# Designing a minibinder against a KfrA N-terminal DNA-binding domain-containing protein

Target, from Alteromonadaceae (possibly one domain of the protein): MSQQIVLLAIKSLVDDNKQPTLALVKGRLSSRQPMPLVIEAINAFKRDPSIIEGLTPAEPTVVASTNTLSLEKRVAELESQVAFLLKRVTQLEANH

Starting binder, 77 residues: NPEEERNIRIGMEMLKVVLEDMPEHFRDELSEKIAERRIKEARKLIDRLAKELIERKLSRQGIEDLIEREYDRFMAN

Computed backbone of the complex, before any changes:
């Protein structure tokens, strides 16, 4: 649910022809959102910009009702990103 | 201590995203010379935070709070 709030902020920036950078997205939020949630939403948008289509700032009271397959793909992508970062952390520990 | 290792890895992912984002933000919002200075400062901040994550063994929430606080403080300057 909170991710949708952040996606709306991203859409607002895109509609204004601005890059949805972390600082700009945070500045568009009317309520504080956890930074990991903001980061995740920005990454989700970068992977699939179509996720902001269909969102409307004028009271989006509906959640997308059927996204199970899309969620499974997003989980797989996040797991890949975590694996990549785990390799970088391992390299840092090995260089001690 | 696999939970601590996982928490550190989550924090490193956050720092990587922040480090990749800030150069584009500064170049869009600041003059070229000022942006280059801020980017250098941002890299030093990220390096310091990465070291803190490894040394302090923070909880996941502690990692998220540290990064957000330091990011917000840095961007406010």
């Amino acid at each position: 649910m909170s991710q949708q709030i952040v996606l709306l902020a991203i859409k607002s920036l895109v509609d204004d022809n601005k890059q949805p950078t972390l600082a700009l997205v945070k500045g568009r939020l009317s309520s504080r959102q956890p930074m990991p949630l903001v980061i995740e939403a920005i990454n989700a948008f970068k992977r699939d910009p179509s996720i902001i289509e269909g969102l409307t700032p004028a009271e989006p009271t509906v959640v997308a009702s059927t996204n199970t397959l899309s969620l499974e793909k997003r989980v797989a992508e996040l797991e890949s990103q975590v694996a990549f970062l785990l390799k970088r952390v391992t390299q840092l520990e090995a260089n001690h | 201590n696999p939970e601590e290792e996982r928490n550190i890895r989550i924090g490193m992912e956050m720092l990587k995203v922040v480090l990749e984002d800030m150069p584009e933000h500064f170049r869009d919002e600041l003059s070229e010379k000022i942006a280059e200075r801020r980017i250098k400062e941002a890299r030093k901040l990220i390096d310091r935070l990465a070291k803190e994550l490894i040394e302090r063994k923070l909880s996941r929430q502690g990692i998220e709070d540290l990064i957000e606080r330091e990011y917000d403080r840095f961007m406010a300057n």

The site combined hydrophobic target residues (Leu22, Ala23, Leu24, Met35, Pro36, Ile39), polar ones (Gln19, Thr21) and basic ones (Lys26, Arg32). Helices 1 and 3 of the binder faced it, and helix 1 also met target Leu85, Leu86 and Val89 near the C-terminus. Every structure and effect on binding here came from a prediction model, so each is a presumably sensible guess and not a measurement.

A script chose the mutations, and each trial was compared with the working design, the best one up to that point. Residues belong to the binder unless marked as the target's.

## The contacts of helices 1 and 3

In trial 1, p.Ile8Asp/p.Glu13Ser was predicted to weaken binding. Ile8 had grazed target Val89, and Glu13 had rested against target Leu85. The variant could not be placed reliably on the target. Shorter, polar side chains may have covered those nonpolar residues poorly, but neither mutation was tested alone.

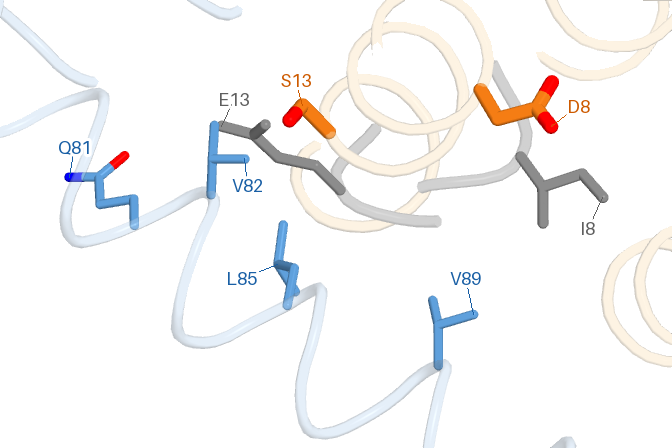
Close-up of p.Ile8Asp/p.Glu13Ser on the earlier pose near target Leu85 and Val89, with old side chains gray, new ones orange and target residues blue. In every panel, a dashed line is a polar contact in that particular model; some don't hold up in repeat predictions, and the text doesn't count them.

Trial 2, p.Glu68Ile, was expected to be a much weaker binder. Glu68, in helix 3, had formed salt bridges with target Lys26 and Arg32 while lying against target Met35. With isoleucine, no dependable binding mode emerged. A branched hydrocarbon might suit methionine, but it presumably left the basic side chains without a partner.

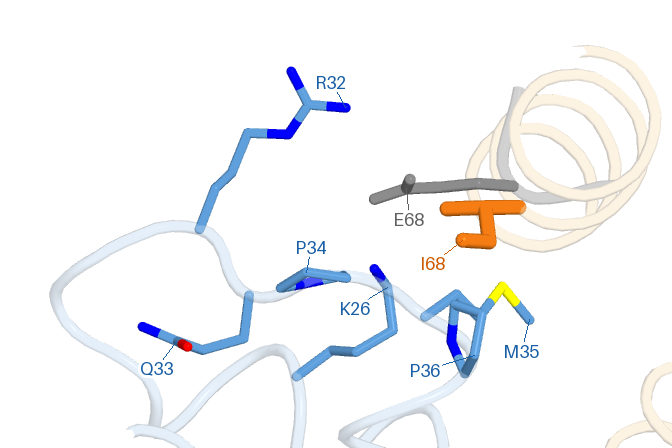
The p.Glu68Ile mutation overlaid on the earlier pose, with target Lys26, Arg32 and Met35.

The p.Glu24Asp mutation of trial 3 was predicted to be tolerated, with about the same outcome as the working design, which stayed in place. Glu24, in helix 1, had both hydrogen-bonded to and leaned on target Gln19. Aspartate kept only the hydrogen bond, and the binder shifted. A shorter acid apparently sufficed here.

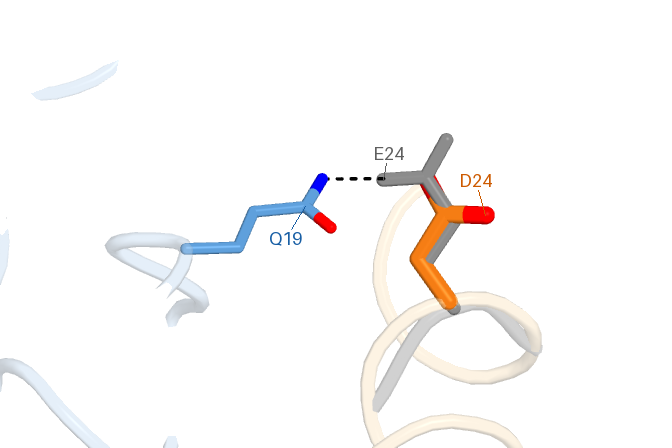
The p.Glu24Asp mutation beside target Gln19.

## Around target Met35

Trial 4 introduced p.Met14Ser/p.Ile67Met and was predicted to destabilize the complex severely. Met14 had reached from helix 1 across target Met35, Pro36 and Ile39, while Ile67 had met target Met35 from helix 3. The variant's placement was uncertain. Serine was probably too small and polar for this patch, although Met67 may have contributed too.

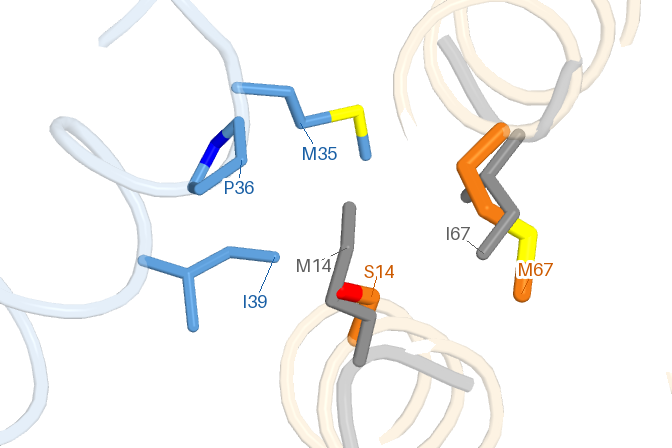
Both side chains of p.Met14Ser/p.Ile67Met on the earlier pose, near target Met35, Pro36 and Ile39.

For p.Met14Leu/p.Asp21Ser, trial 5, the prediction was weaker binding. Leucine preserved the hydrophobic character of position 14 but was shorter and branched. Asp21 had sat against target Thr21 and Leu22 and hydrogen-bonded to the latter's backbone, which serine might not reach. With no trustworthy model of the complex, either mutation could have been responsible.

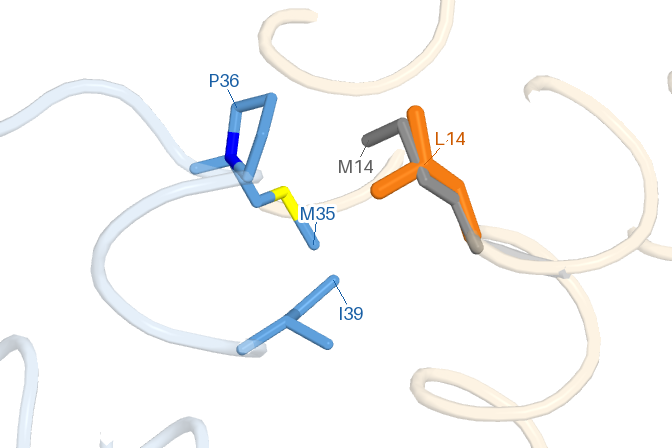
The p.Met14Leu mutation on the earlier pose, facing target Met35, Pro36 and Ile39.

In trial 6, p.Glu68Gln was predicted to be damaging, and the binder's position became unclear. Glutamine has nearly the shape of glutamate and can hydrogen-bond, but it cannot form salt bridges with target Lys26 and Arg32. This suggested that the charge mattered. The setback was smaller than with isoleucine, perhaps because the side chain stayed polar.

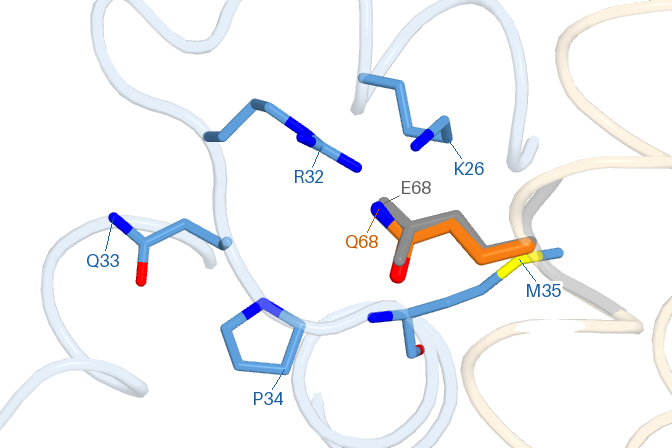
The p.Glu68Gln mutation superimposed on the earlier pose among target Lys26, Arg32 and Met35.

A far weaker binder was expected from trial 7, p.Ile8Glu/p.Glu13Arg/p.Val17Ile. These helix 1 positions had touched target Val89 (lightly), Leu85 and Ile39, respectively. The variant added one charge, reversed another and enlarged a hydrophobic side chain. It yielded no credible docked structure, so the individual effects remained unknown.

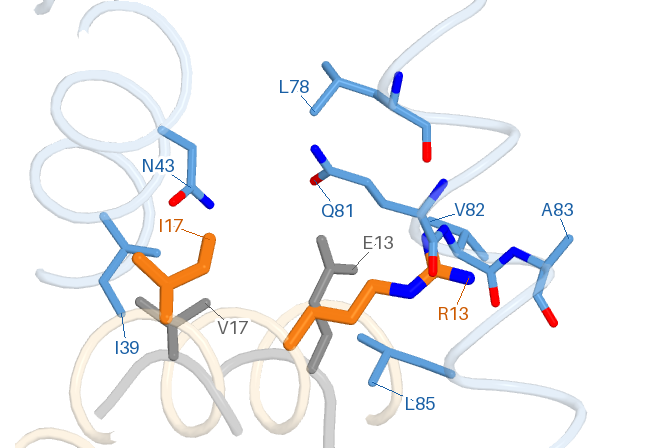
The p.Glu13Arg/p.Val17Ile mutations on the earlier pose, with target Ile39, Asn43 and Leu85 among the residues drawn.

Trial 8, p.Met14Arg, was predicted to weaken binding sharply. Arginine is long and flexible like methionine, but it would bring a charge onto target Met35, Pro36 and Ile39, and the model could not settle on a placement. Together with the serine and leucine variants, this suggested a preference for a long, flexible, nonpolar side chain, although only arginine was tested alone.

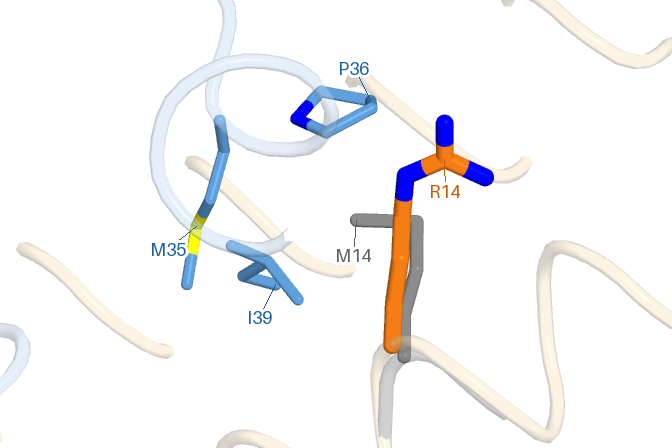
The p.Met14Arg mutation laid over the earlier pose at target Met35, Pro36 and Ile39.

## The edge near target Gln19, and the binder's periphery

In trial 9, p.Asp28Ser/p.Leu53Ile/p.Lys57Gly was predicted to strengthen binding, and it became the working design. Position 28 in helix 1 only brushed target Gln19 before and after. Positions 53 (helix 2) and 57 (a loop) had no consistent target contact either way. The binder shifted, however: Glu29 gained a salt bridge with target Lys18 and a contact with target Leu24, while Ile67 left target Met35. The benefit was probably indirect and could not be assigned to one mutation.

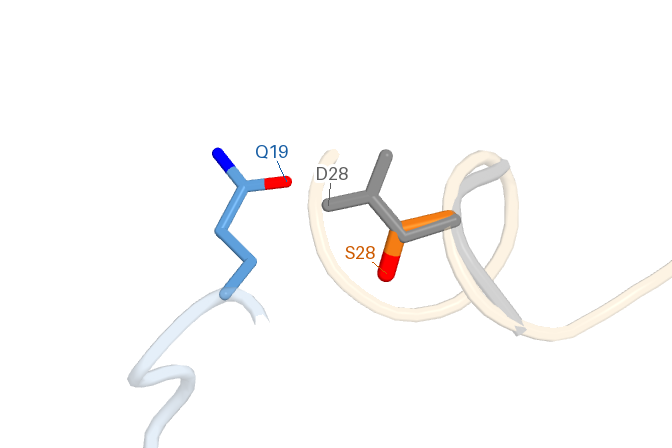
The p.Asp28Ser mutation near target Gln19, with the old binder laid onto the new pose.

Trial 10, p.Glu24Asp/p.Tyr71Met, was predicted to be highly damaging, and the variant had no well-defined position. Tyr71, in helix 3, had nestled against target Leu22, Lys26 and Met35 and hydrogen-bonded to the backbone of target Ala23. Losing its broad ring was a plausible cause. Yet Glu24 by then also formed a salt bridge with target Lys46, so aspartate may no longer have been harmless.

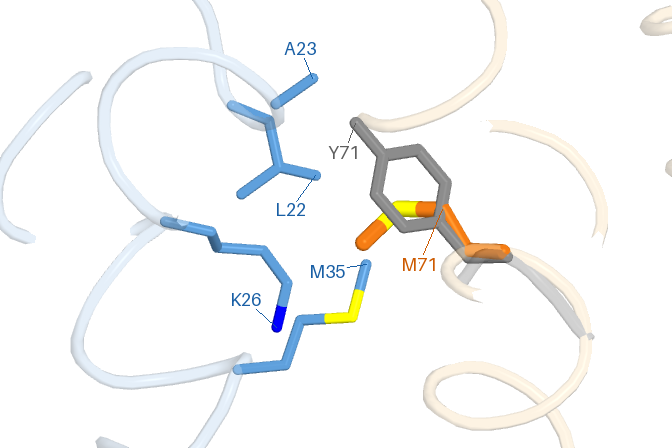
The p.Tyr71Met mutation on the earlier pose, surrounded by target Leu22, Ala23, Lys26 and Met35.

With p.Glu29Asp/p.Glu68Asp, trial 11 was expected to be a much weaker binder. Both acids kept their charge but became shorter. Asp68 retained the salt bridges to target Lys26 and Arg32 and the contact with target Met35, whereas Asp29 lost hold of target Lys18 and Leu24. That pointed toward insufficient reach at position 29, without excluding poorer geometry at 68.

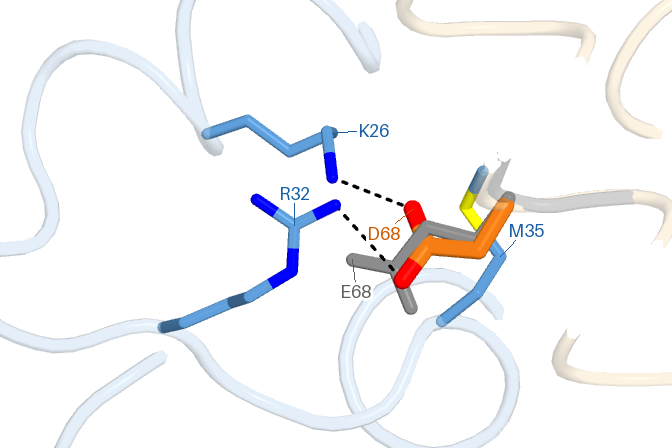
The p.Glu68Asp mutation with target Lys26, Arg32 and Met35, the old binder laid onto the new pose.

The charge reversal p.Glu36Lys, in trial 12, was predicted to leave binding essentially unchanged and was not kept. Neither side chain at this helix 2 position made a lasting target contact, which probably explained the indifference.

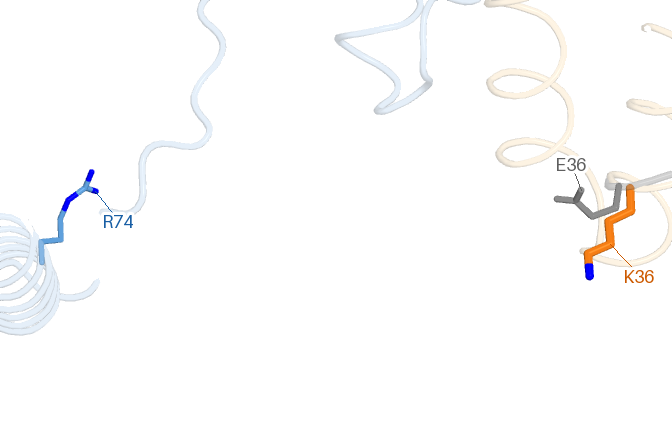
The p.Glu36Lys mutation, drawn with target Arg74.

## The face around target Lys26, and positions outside it

Trial 13, p.Asp72Ala, was predicted to destabilize the complex greatly. Asp72, a turn along helix 3 from Glu68, had shared target Lys26 with it as a salt-bridge partner. Alanine removed that carboxylate, and no convincing complex was obtained. Glu68 alone apparently could not satisfy this basic patch.

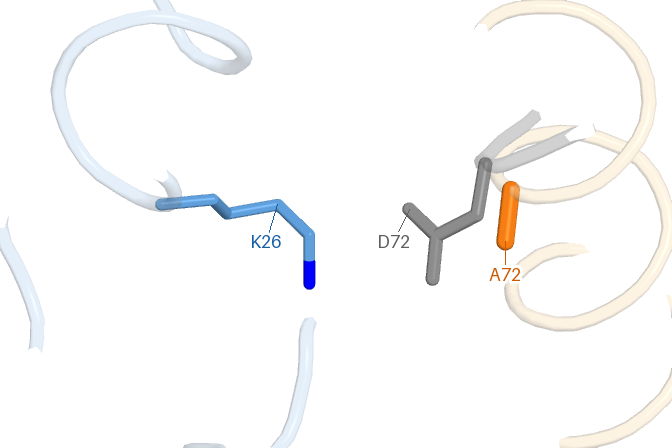
The p.Asp72Ala mutation opposite target Lys26.

Much weaker binding was predicted for trial 14, p.Lys16Leu/p.Glu68Met. Lys16, in helix 1, had touched target Leu85 at the start but no longer made a regular contact. Methionine at 68 could not pair with target Lys26 and Arg32, and the binding mode was unresolved. This agreed with the isoleucine and glutamine results, though Leu16 may have played a part.

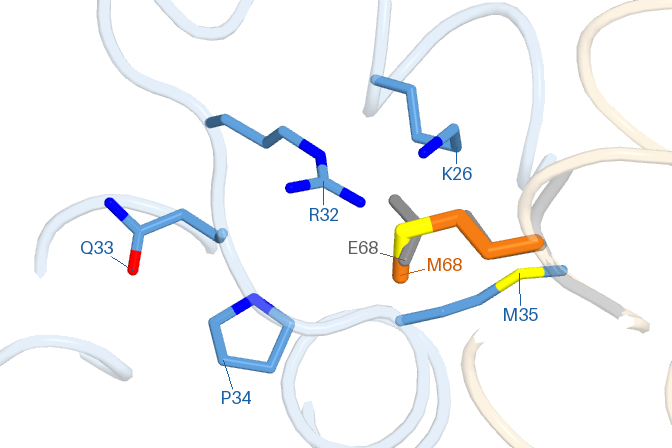
The p.Glu68Met mutation on the earlier pose, near target Lys26, Arg32 and Met35.

In trial 15, p.Asp72Tyr was predicted to be severely damaging, leaving the binder's placement in doubt. An aromatic ring can lie against lysine, but it could not reproduce the salt bridge to target Lys26. Since small and large neutral replacements both fared badly, the missing charge was the simplest explanation.

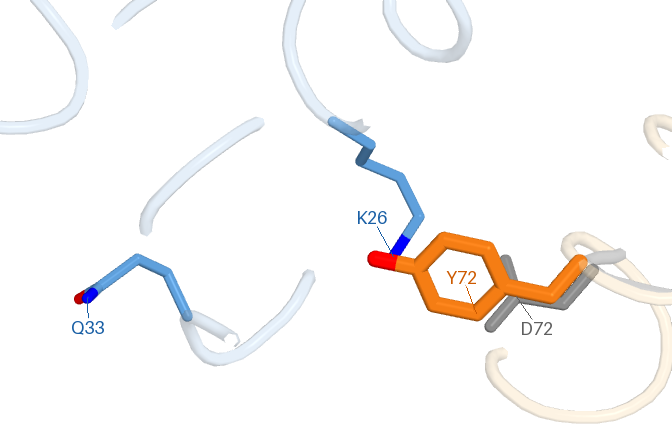
The p.Asp72Tyr mutation overlaid on the earlier pose, with target Lys26 and Gln33.

Trial 16, p.Tyr71Phe, was expected to be a stronger binder and was carried forward. The ring stayed against target Leu22, Lys26 and Met35, and exchanged its hydrogen bond to the backbone of target Ala23 for a nonpolar contact with that residue. Met75 also came to rest on target Ala23, while His25 lost touch with it. The hydroxyl's bond may not have repaid the cost of burying a polar group.

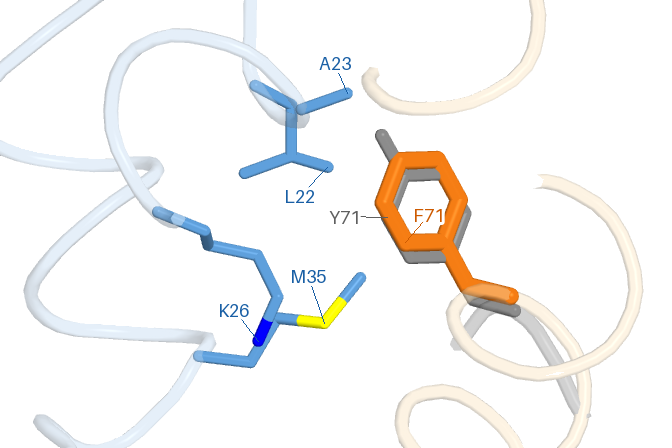
The p.Tyr71Phe mutation amid target Leu22, Ala23, Lys26 and Met35.

In trial 17, p.Pro23Lys/p.Leu45Phe was predicted to be advantageous and became the working design. Neither position 23 (helix 1) nor 45 (helix 2) engaged the target consistently, before or after. Elsewhere, Val18 gained a contact with target Leu22 and Glu68 settled against target Arg32, while Met14 lost target Pro36 and Val17 lost target Ile39. Replacing a proline or enlarging a hydrophobic residue may have adjusted the helices, but the contacts did not explain the gain.

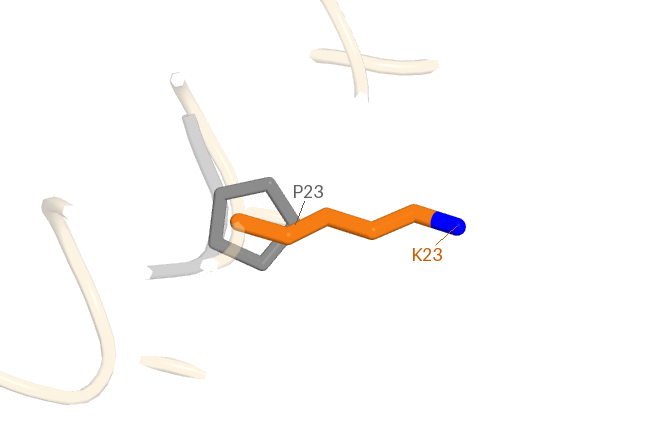
Close-up of p.Pro23Lys, with no target residue near enough to be drawn.

## What this target wants from a binder

The best design carried p.Pro23Lys/p.Asp28Ser/p.Leu45Phe/p.Leu53Ile/p.Lys57Gly/p.Tyr71Phe. It was expected to be a far stronger binder than the start, with a confidently modelled interface.

Final binder: NPEEERNIRIGMEMLKVVLEDMKEHFRSELSEKIAERRIKEARKFIDRLAKEIIERGLSRQGIEDLIEREFDRFMAN

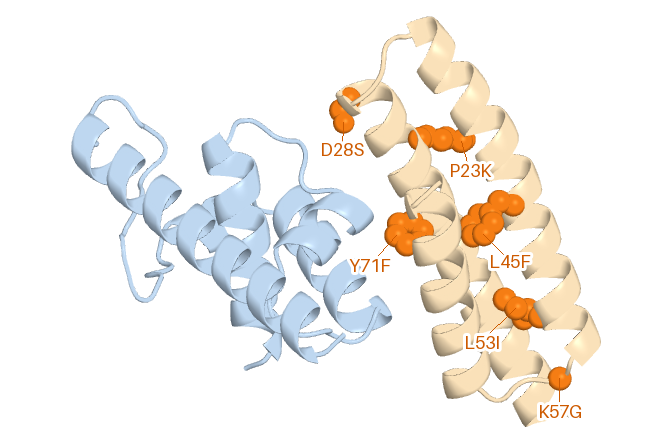
The whole final complex, with the target pale blue, the binder pale orange and side chains that differ from the start as orange spheres.

The predictions favored acids facing target Lys26 and Arg32, supplied by Glu68 and Asp72. Beside them, they favored hydrophobic side chains: Phe71, preferred over tyrosine, against target Leu22, Ala23, Lys26 and Met35, and Met14 against target Met35 and Ile39. Val18, Glu64 and Met75 added contacts but were never varied.

Along helix 1, the modelled interface used Asp21 to bond to the backbone of target Leu22, His25 to bond to target Thr21, Glu24 to reach target Gln19 and Lys46, and Glu29 to reach target Lys18. The contacts with the target's C-terminal segment did not persist.

The predictions argued most clearly against neutral residues at 68 or 72 and arginine at 14. Less certainly, because other mutations came along, they disfavored serine or leucine at 14, serine at 21, loss of the ring at 71 and shortening the glutamates at 29 and 68.